Client: An arginine on one strand of my target forms a salt bridge with my starting antibody Fv. The target is U6 snRNA-associated Sm-like protein LSm8, from Neocallimastigaceae.

Target sequence: MANLQDYVDQHISVITNDGRVIIGVLKGYDQATNIILEHSVERIFRPTEGVESSELGLHIIRGDNIAIVGQIDVEEDESIDWSLVQANPILPVNYNLK

Starting Fv: VH: EVQLQQSGPELVKPGASVKISCKTSGYTYTSYLMYWVKQSLGKSLEWIGGNFIDLGVITYKQFFKGKATLTVDKSSSTAYMELRSLTSEDSAVYYCARWEFTDSADYFFWGQGTSVTVSS VL: DIVMTQSQKFMSTSVGDRVSVTCKSSQNIRNDLAWYQQKPGQSPKALIYSASNRLSGVPDHFTGSGSGTDFTLTISNVQSADLAEYFCQQYFNALLTFGGGTKLEIK

Structure prediction before any mutation:
Amino acid sequence: MANLQDYVDQHISVITNDGRVIIGVLKGYDQATNIILEHSVERIFRPTEGVESSELGLHIIRGDNIAIVGQIDVEEDESIDWSLVQANPILPVNYNLK
Amino acid sequence: EVQLQQSGPELVKPGASVKISCKTSGYTYTSYLMYWVKQSLGKSLEWIGGNFIDLGVITYKQFFKGKATLTVDKSSSTAYMELRSLTSEDSAVYYCARWEFTDSADYFFWGQGTSVTVSS
Amino acid sequence: DIVMTQSQKFMSTSVGDRVSVTCKSSQNIRNDLAWYQQKPGQSPKALIYSASNRLSGVPDHFTGSGSGTDFTLTISNVQSADLAEYFCQQYFNALLTFGGGTKLEIK
């Protein structure tokens, strides 16, 4: 069982069910696994252009939209020039819409 | 259904403090945040800060740090905002509001407002 | 902070007309936008969430549209009861911000 308490005040990466990649510092969570991130940034992957970063700031991610949570190695993450990274965006996870 | 009931009007002298209450009734076990808004006469709405109770986070707009303090009494479903060191610029209507979010839907409920008048 | 701009501060119209209230954000907020109606002496009442979804009990002559940075609240077949101030609000991030408001006057 993943324990979100271990991630509090850590830099984490969140992949959402609709395929967004959001990076930030985990500041809190609730029983429904809703989370709040500080200094959050969305990374938008594009196949023919470098990653676009969109600042979200203090951002809430709904627990039912979280697919994957992982801790980031800050040194390694900062060593990457994301403007040079080209990749396909992640497709939405939900196959059946309501 | 969900209703937010705020405490009554306040008439106070400069330098005093006030504490405004906001009691929630109705359906209350969804994911939600409580926040506060200032509306001065003839002006737009200003977000003061939010108490993200079950997320364990309280945040303030920079201008209101040191002016406002947000607290909650979970047992009575009552949120509070204390405003300190009042001046005439603090005279306004103050609203509590509740943002409920589940299943991709968003609901916004507002209290009736609390008028604060600071007079010499 | 995400700045929400409503360029029209006042609009004047007649019963039966169609009006459009605009709101522009300083950055892409996807569809995380709400519209509020505030009648004189009352608290704000939410009309629209997620840019285009009407809340329960909101008349169907209120229509929200737009995404990204440009948003519109359209009031078709304006009624005298629609005399109010209208605000947009972003909830894209948790530092919520409001537009300056648009006062609708009925002739």

What surrounds that arginine?

Consultant: Every structure and binding effect here comes from computation, not measurement. HC and LC mark the binder's heavy and light chains; unmarked residues are the target's, and numbering is sequential along each chain. The arginine, R62, pairs with HC D106 in CDR-H3. CDR-H2 covers the strands around Y29 and I36, while CDR-L3 follows L56 to H59.

Client: What does the first trial, LC R30Y + LC N93K, do?

Consultant: Computed binding goes down sharply. In the parent, our best design so far, LC R30 lies against the similarly charged R20, and LC N93 hydrogen-bonds to the backbone of L56. The mutant cannot be placed reliably, so its contacts offer no explanation.

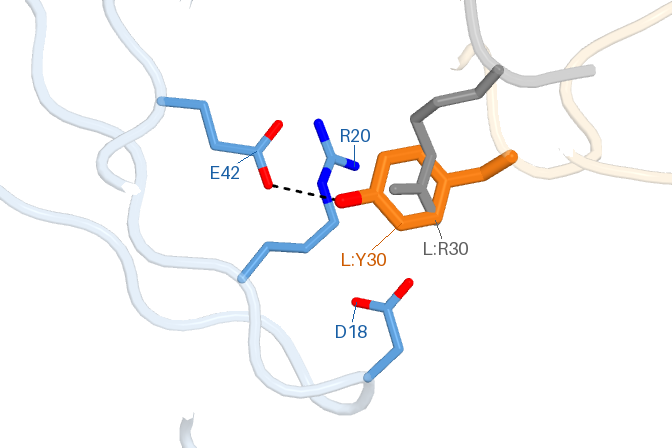
LC R30Y near D18, R20 and E42, with the old side chain gray, the new one orange and target residues blue. Throughout, dashed lines are the polar contacts of just the one model drawn; some don't hold up in repeat predictions, and the text doesn't count them.

Client: And HC L55F + HC I58L, in CDR-H2?

Consultant: Predicted affinity increases, making this the parent. HC F55 keeps the leucine's contacts with Y29, D30, N34 and I36 and adds G28 and I35, although HC F52 and HC F101 leave I60. The ring probably suits the open surface over the glycine. HC position 58 makes no lasting contact either way, but this trial cannot separate the mutations.

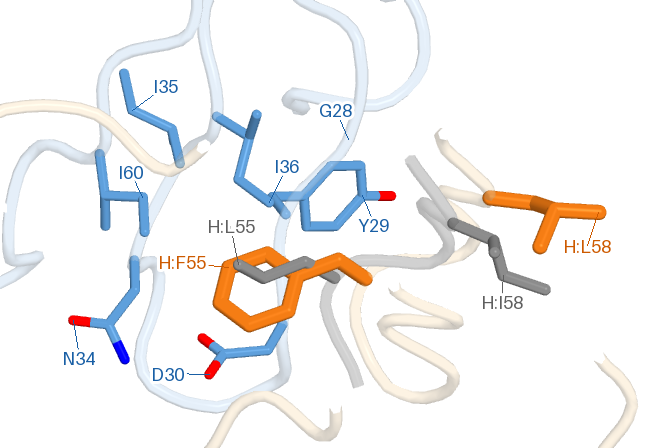
HC L55F + HC I58L, with G28, Y29, D30, N34, I35 and I36.

Client: How about HC S104T + LC F92Y?

Consultant: The prediction is essentially unchanged, so the parent stays. In CDR-L3, LC Y92 retains the packing against L56 and the backbone hydrogen bond to H59, adding a hydrogen bond to R20 without evident benefit. Neither residue at HC position 104 engages the target steadily.

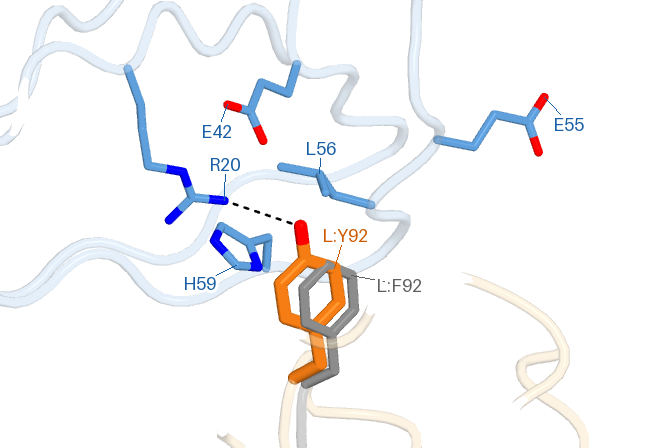
LC F92Y beside R20, L56 and H59.

Client: What happens with HC D106L?

Consultant: It is predicted to weaken binding. Leucine gives up the salt bridge to R62 and finds no steady partner, and the backbone hydrogen bond from HC T102 to R62 also goes. Charge pairing seems useful here.

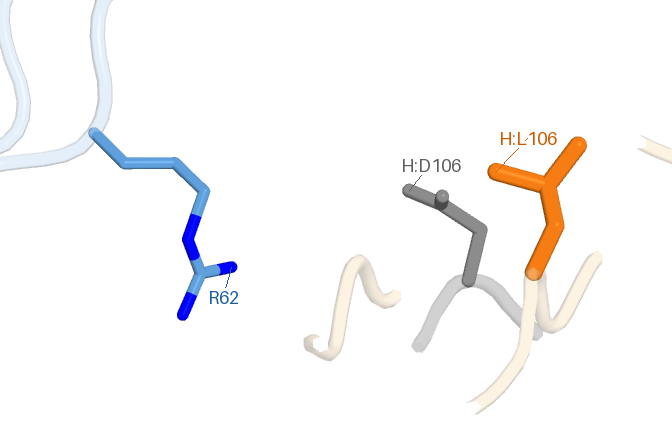
HC D106L beside R62.

Client: And HC F55I?

Consultant: It comes out behind in the prediction. Isoleucine covers most of the same patch but misses I35, and HC L33 loses I60. Despite gains elsewhere, a branched side chain apparently fits less well than the flat ring.

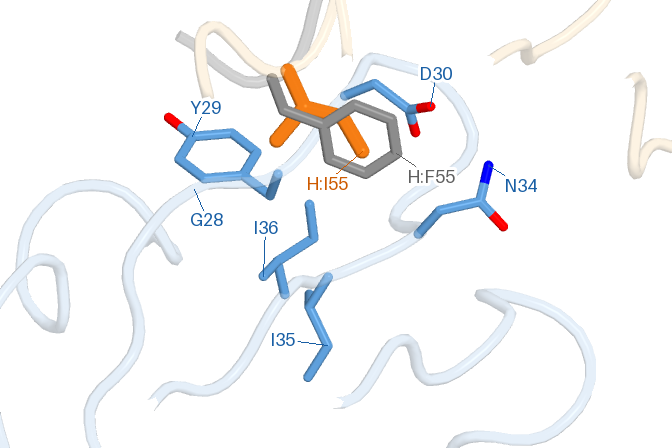
HC F55I with G28, Y29, D30, N34, I35 and I36.

Client: What about HC F55R + HC T59I?

Consultant: Predicted affinity decreases steeply. Of the ring's whole patch, arginine keeps just Y29, while HC position 59 touches L58 before and after. Lost packing is the likelier cause.

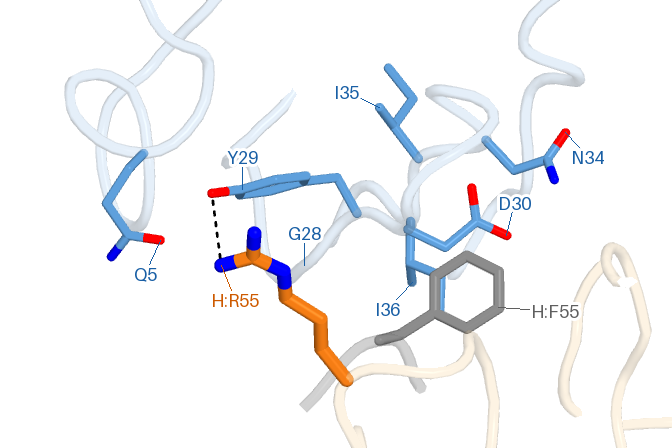
HC F55R with G28, Y29, D30, N34, I35 and I36.

Client: How does HC F55L + LC F92Y fare?

Consultant: Computed binding goes down. Leucine gains I60 and a backbone hydrogen bond with Y29, but surrenders G28 and I35. LC Y92 preserves the parent's contacts and was tolerated earlier, which points toward the missing HC ring.

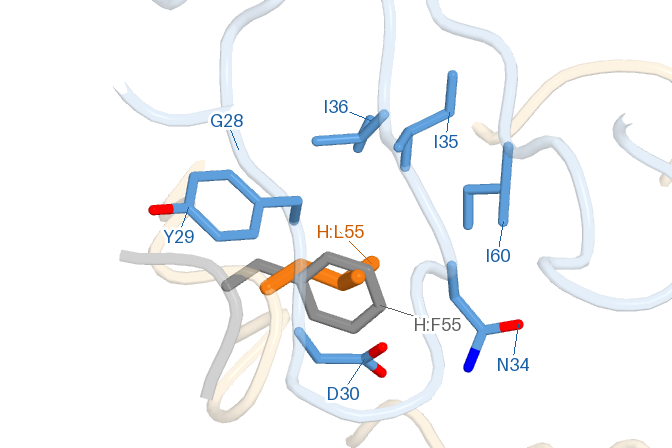
HC F55L with G28, Y29, I35, I36 and I60.

Client: And HC F101V + LC L95Y?

Consultant: The pair is expected to hurt badly. HC F101 in CDR-H3 rests against N34 and R62, whereas valine only grazes R62. LC Y95 in CDR-L3 settles against G57 and L58, where leucine hardly reached L58, and HC S31 switches its hydrogen bond from N34 to D30. Either mutation could be responsible.

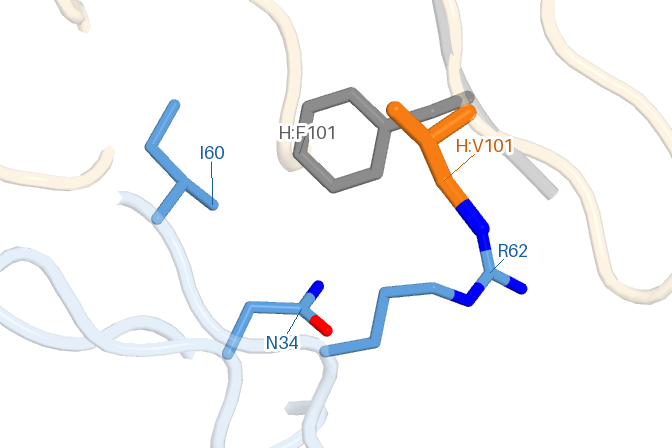
HC F101V near N34, I60 and R62.

Client: What does LC F92I do alone?

Consultant: It is predicted to strengthen binding and is carried forward. Isoleucine holds the same L56 packing and H59 backbone bond, while HC F101 regains I60 and HC D103 meets D64. Perhaps the smaller side chain lets the Fv seat better.

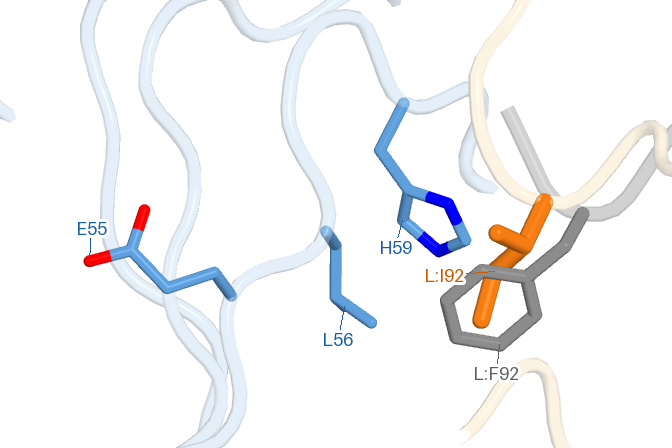
LC F92I beside E55, L56 and H59.

Client: And HC T102D + LC L95F?

Consultant: That trial falls far behind in the prediction. HC D102 keeps the backbone bond to R62 without forming a salt bridge. LC F95 newly presses against G57 and L58, but the HC contacts just gained disappear, as does the HC S31 bond to N34. An aromatic at LC position 95 may push the heavy chain out of place, though neither trial isolates it.

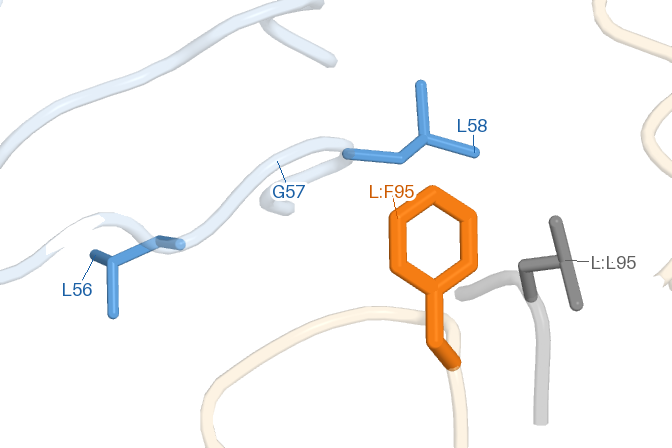
LC L95F beside L56, G57 and L58.

Client: What about HC T59M + HC A105D?

Consultant: Computed binding drops a long way. Methionine lies against L58, which threonine now only brushes. HC D105 loses alanine's faint touch on R62 despite its complementary charge, HC F55 leaves G28, and HC D103 leaves D64. These modest changes don't fully explain the drop.

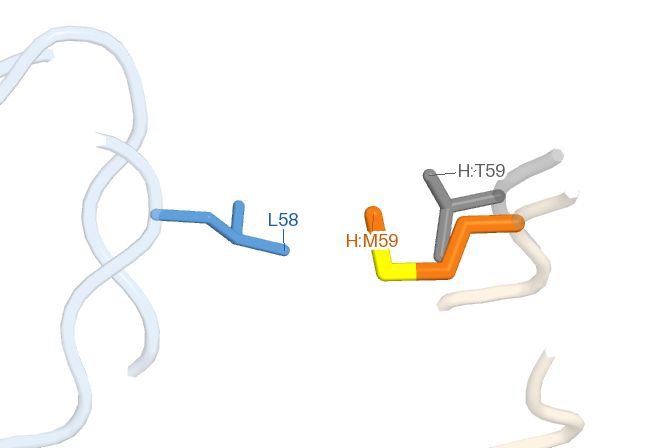
HC T59M beside L58.

Client: How does HC V57I + LC I92Q turn out?

Consultant: It comes out ahead in the prediction and becomes the parent. The larger HC I57 adds G28 to valine's contacts with K27 and I36, and LC Q92 maintains those with L56 and H59. HC A105 replaces HC T102 as the backbone partner of R62, and HC D103 moves away from the similarly charged D64. Fuller packing and less repulsion may both contribute; neither mutation earns sole credit.

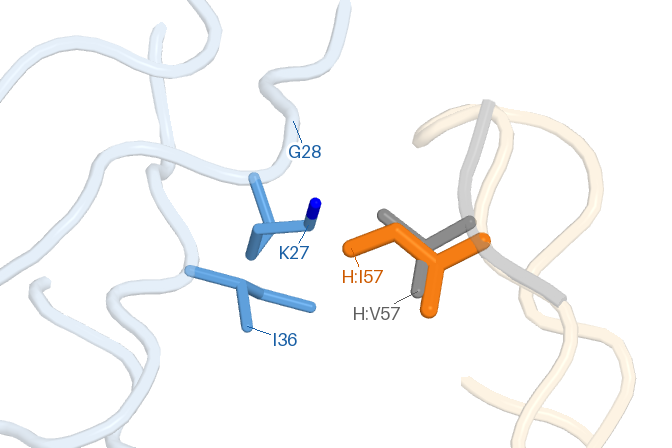
HC V57I with K27, G28 and I36.

Client: And HC D106W + LC Q27Y?

Consultant: Predicted affinity decreases greatly. Tryptophan leans on R62, which HC D106 scarcely reaches in this parent. In CDR-L1, tyrosine trades a hydrogen bond to the E55 backbone for one to E42, plus packing against S54 and L56. LC R30 gains salt bridges to D18 and E42, but HC S31 and HC A105 lose their hydrogen bonds. The new contacts may reflect a shifted, poorer fit.

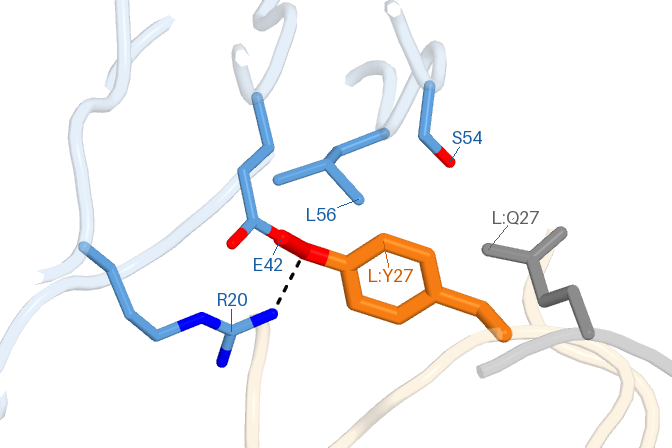
LC Q27Y near E42, S54 and L56, with the old binder laid onto the new pose.

Client: What follows from HC L33Y + HC F52S?

Consultant: Together they are expected to hurt. HC L33 in CDR-H1 covers I60 and HC F52 covers I36, and neither replacement holds a contact. Losing that hydrophobic cover probably costs more than HC F55 recovers by reaching I60.

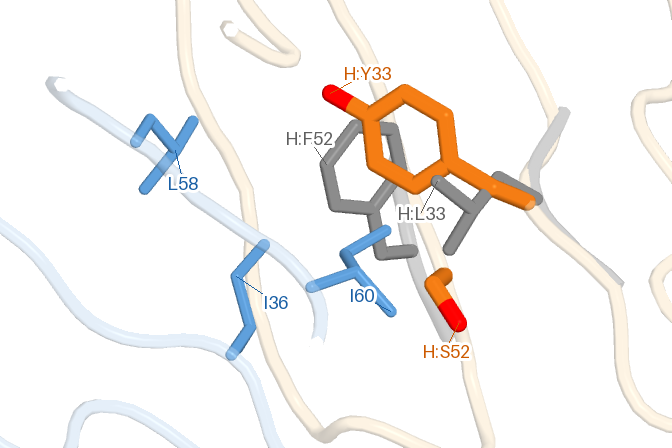
HC L33Y + HC F52S near I36, L58 and I60.

Client: And HC F55D + HC I57P?

Consultant: This is predicted to weaken binding. Aspartate abandons the ring's entire patch, and proline keeps K27 but loses G28 and I36. A negative charge near D30 is plausibly unwelcome, and proline may distort the loop.

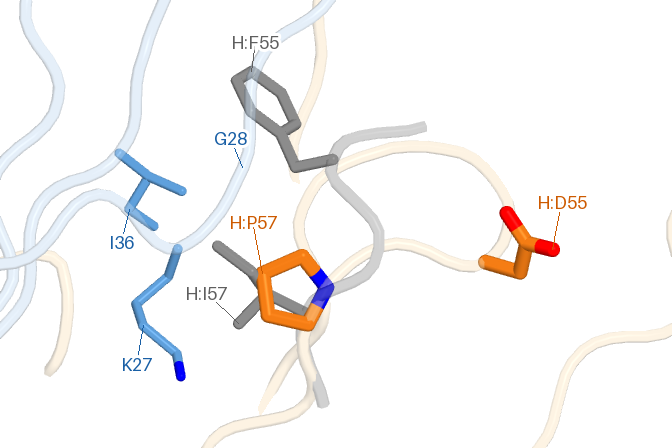
HC F55D + HC I57P near K27, G28 and I36, with the old binder laid onto the new pose.

Client: What about HC S104Q?

Consultant: Computed binding stays about level, and the parent is retained. Serine only skims R62, and glutamine has no stable contact. The HC A105 bond to R62 disappears at little apparent cost.

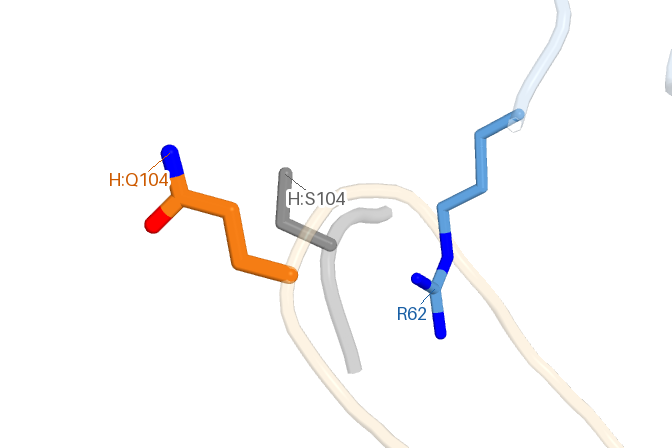
HC S104Q near R62.

Client: And LC D32S + LC Q92Y?

Consultant: It lands far behind in the prediction. Serine loses the aspartate's marginal contact with H59, while tyrosine keeps glutamine's contacts. Next door, LC N93 loses G57 and its hydrogen bond to the L58 backbone. That disturbance may matter, but either mutation could cause it.

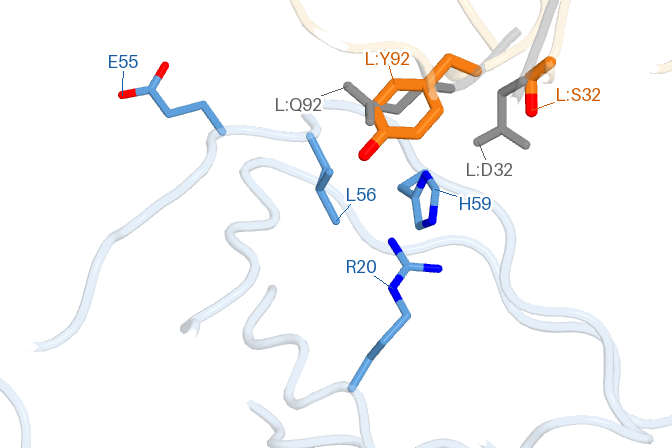
LC D32S + LC Q92Y near R20, E55, L56 and H59.

Client: Which design is best overall?

Consultant: The one carrying HC L55F + HC V57I + HC I58L + LC F92Q. Its predicted affinity is far above the start's, and its interface is modelled with confidence.

Final Fv: VH: EVQLQQSGPELVKPGASVKISCKTSGYTYTSYLMYWVKQSLGKSLEWIGGNFIDFGILTYKQFFKGKATLTVDKSSSTAYMELRSLTSEDSAVYYCARWEFTDSADYFFWGQGTSVTVSS VL: DIVMTQSQKFMSTSVGDRVSVTCKSSQNIRNDLAWYQQKPGQSPKALIYSASNRLSGVPDHFTGSGSGTDFTLTISNVQSADLAEYFCQQYQNALLTFGGGTKLEIK

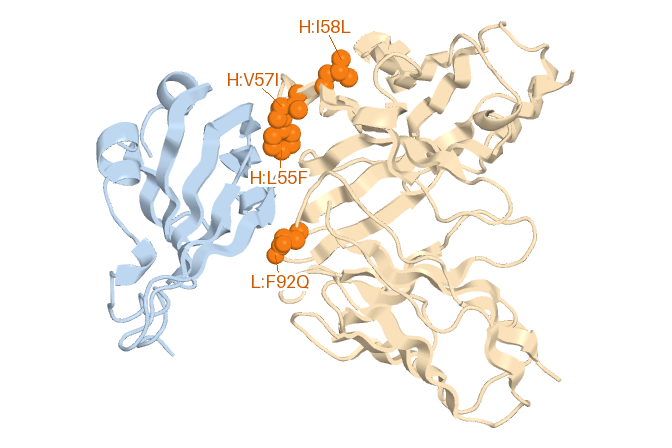
The final complex, target pale blue and binder pale orange, with side chains that differ from the start as orange spheres.

Client: So what does this target want from a binder?

Consultant: The predictions favor hydrophobic cover over its strands: phenylalanine at HC position 55 spanning G28 to D30 and N34 to I36, with HC I57 alongside, HC F52 on I36, and HC L33, HC W99 and HC F101 on I60. They also favor keeping HC D106 near R62, the HC S31 hydrogen bond to N34, and the backbone-mediated bonds from LC positions 92 to 94 to L58 and H59. LC position 92 needs no ring; isoleucine or glutamine can lie against L56.

They disfavor aliphatic or charged replacements at HC position 55 and, judging only from paired mutations, aromatics at LC position 95 and small residues replacing HC F52 or HC F101. Added contacts often fail to raise computed binding when established ones are lost.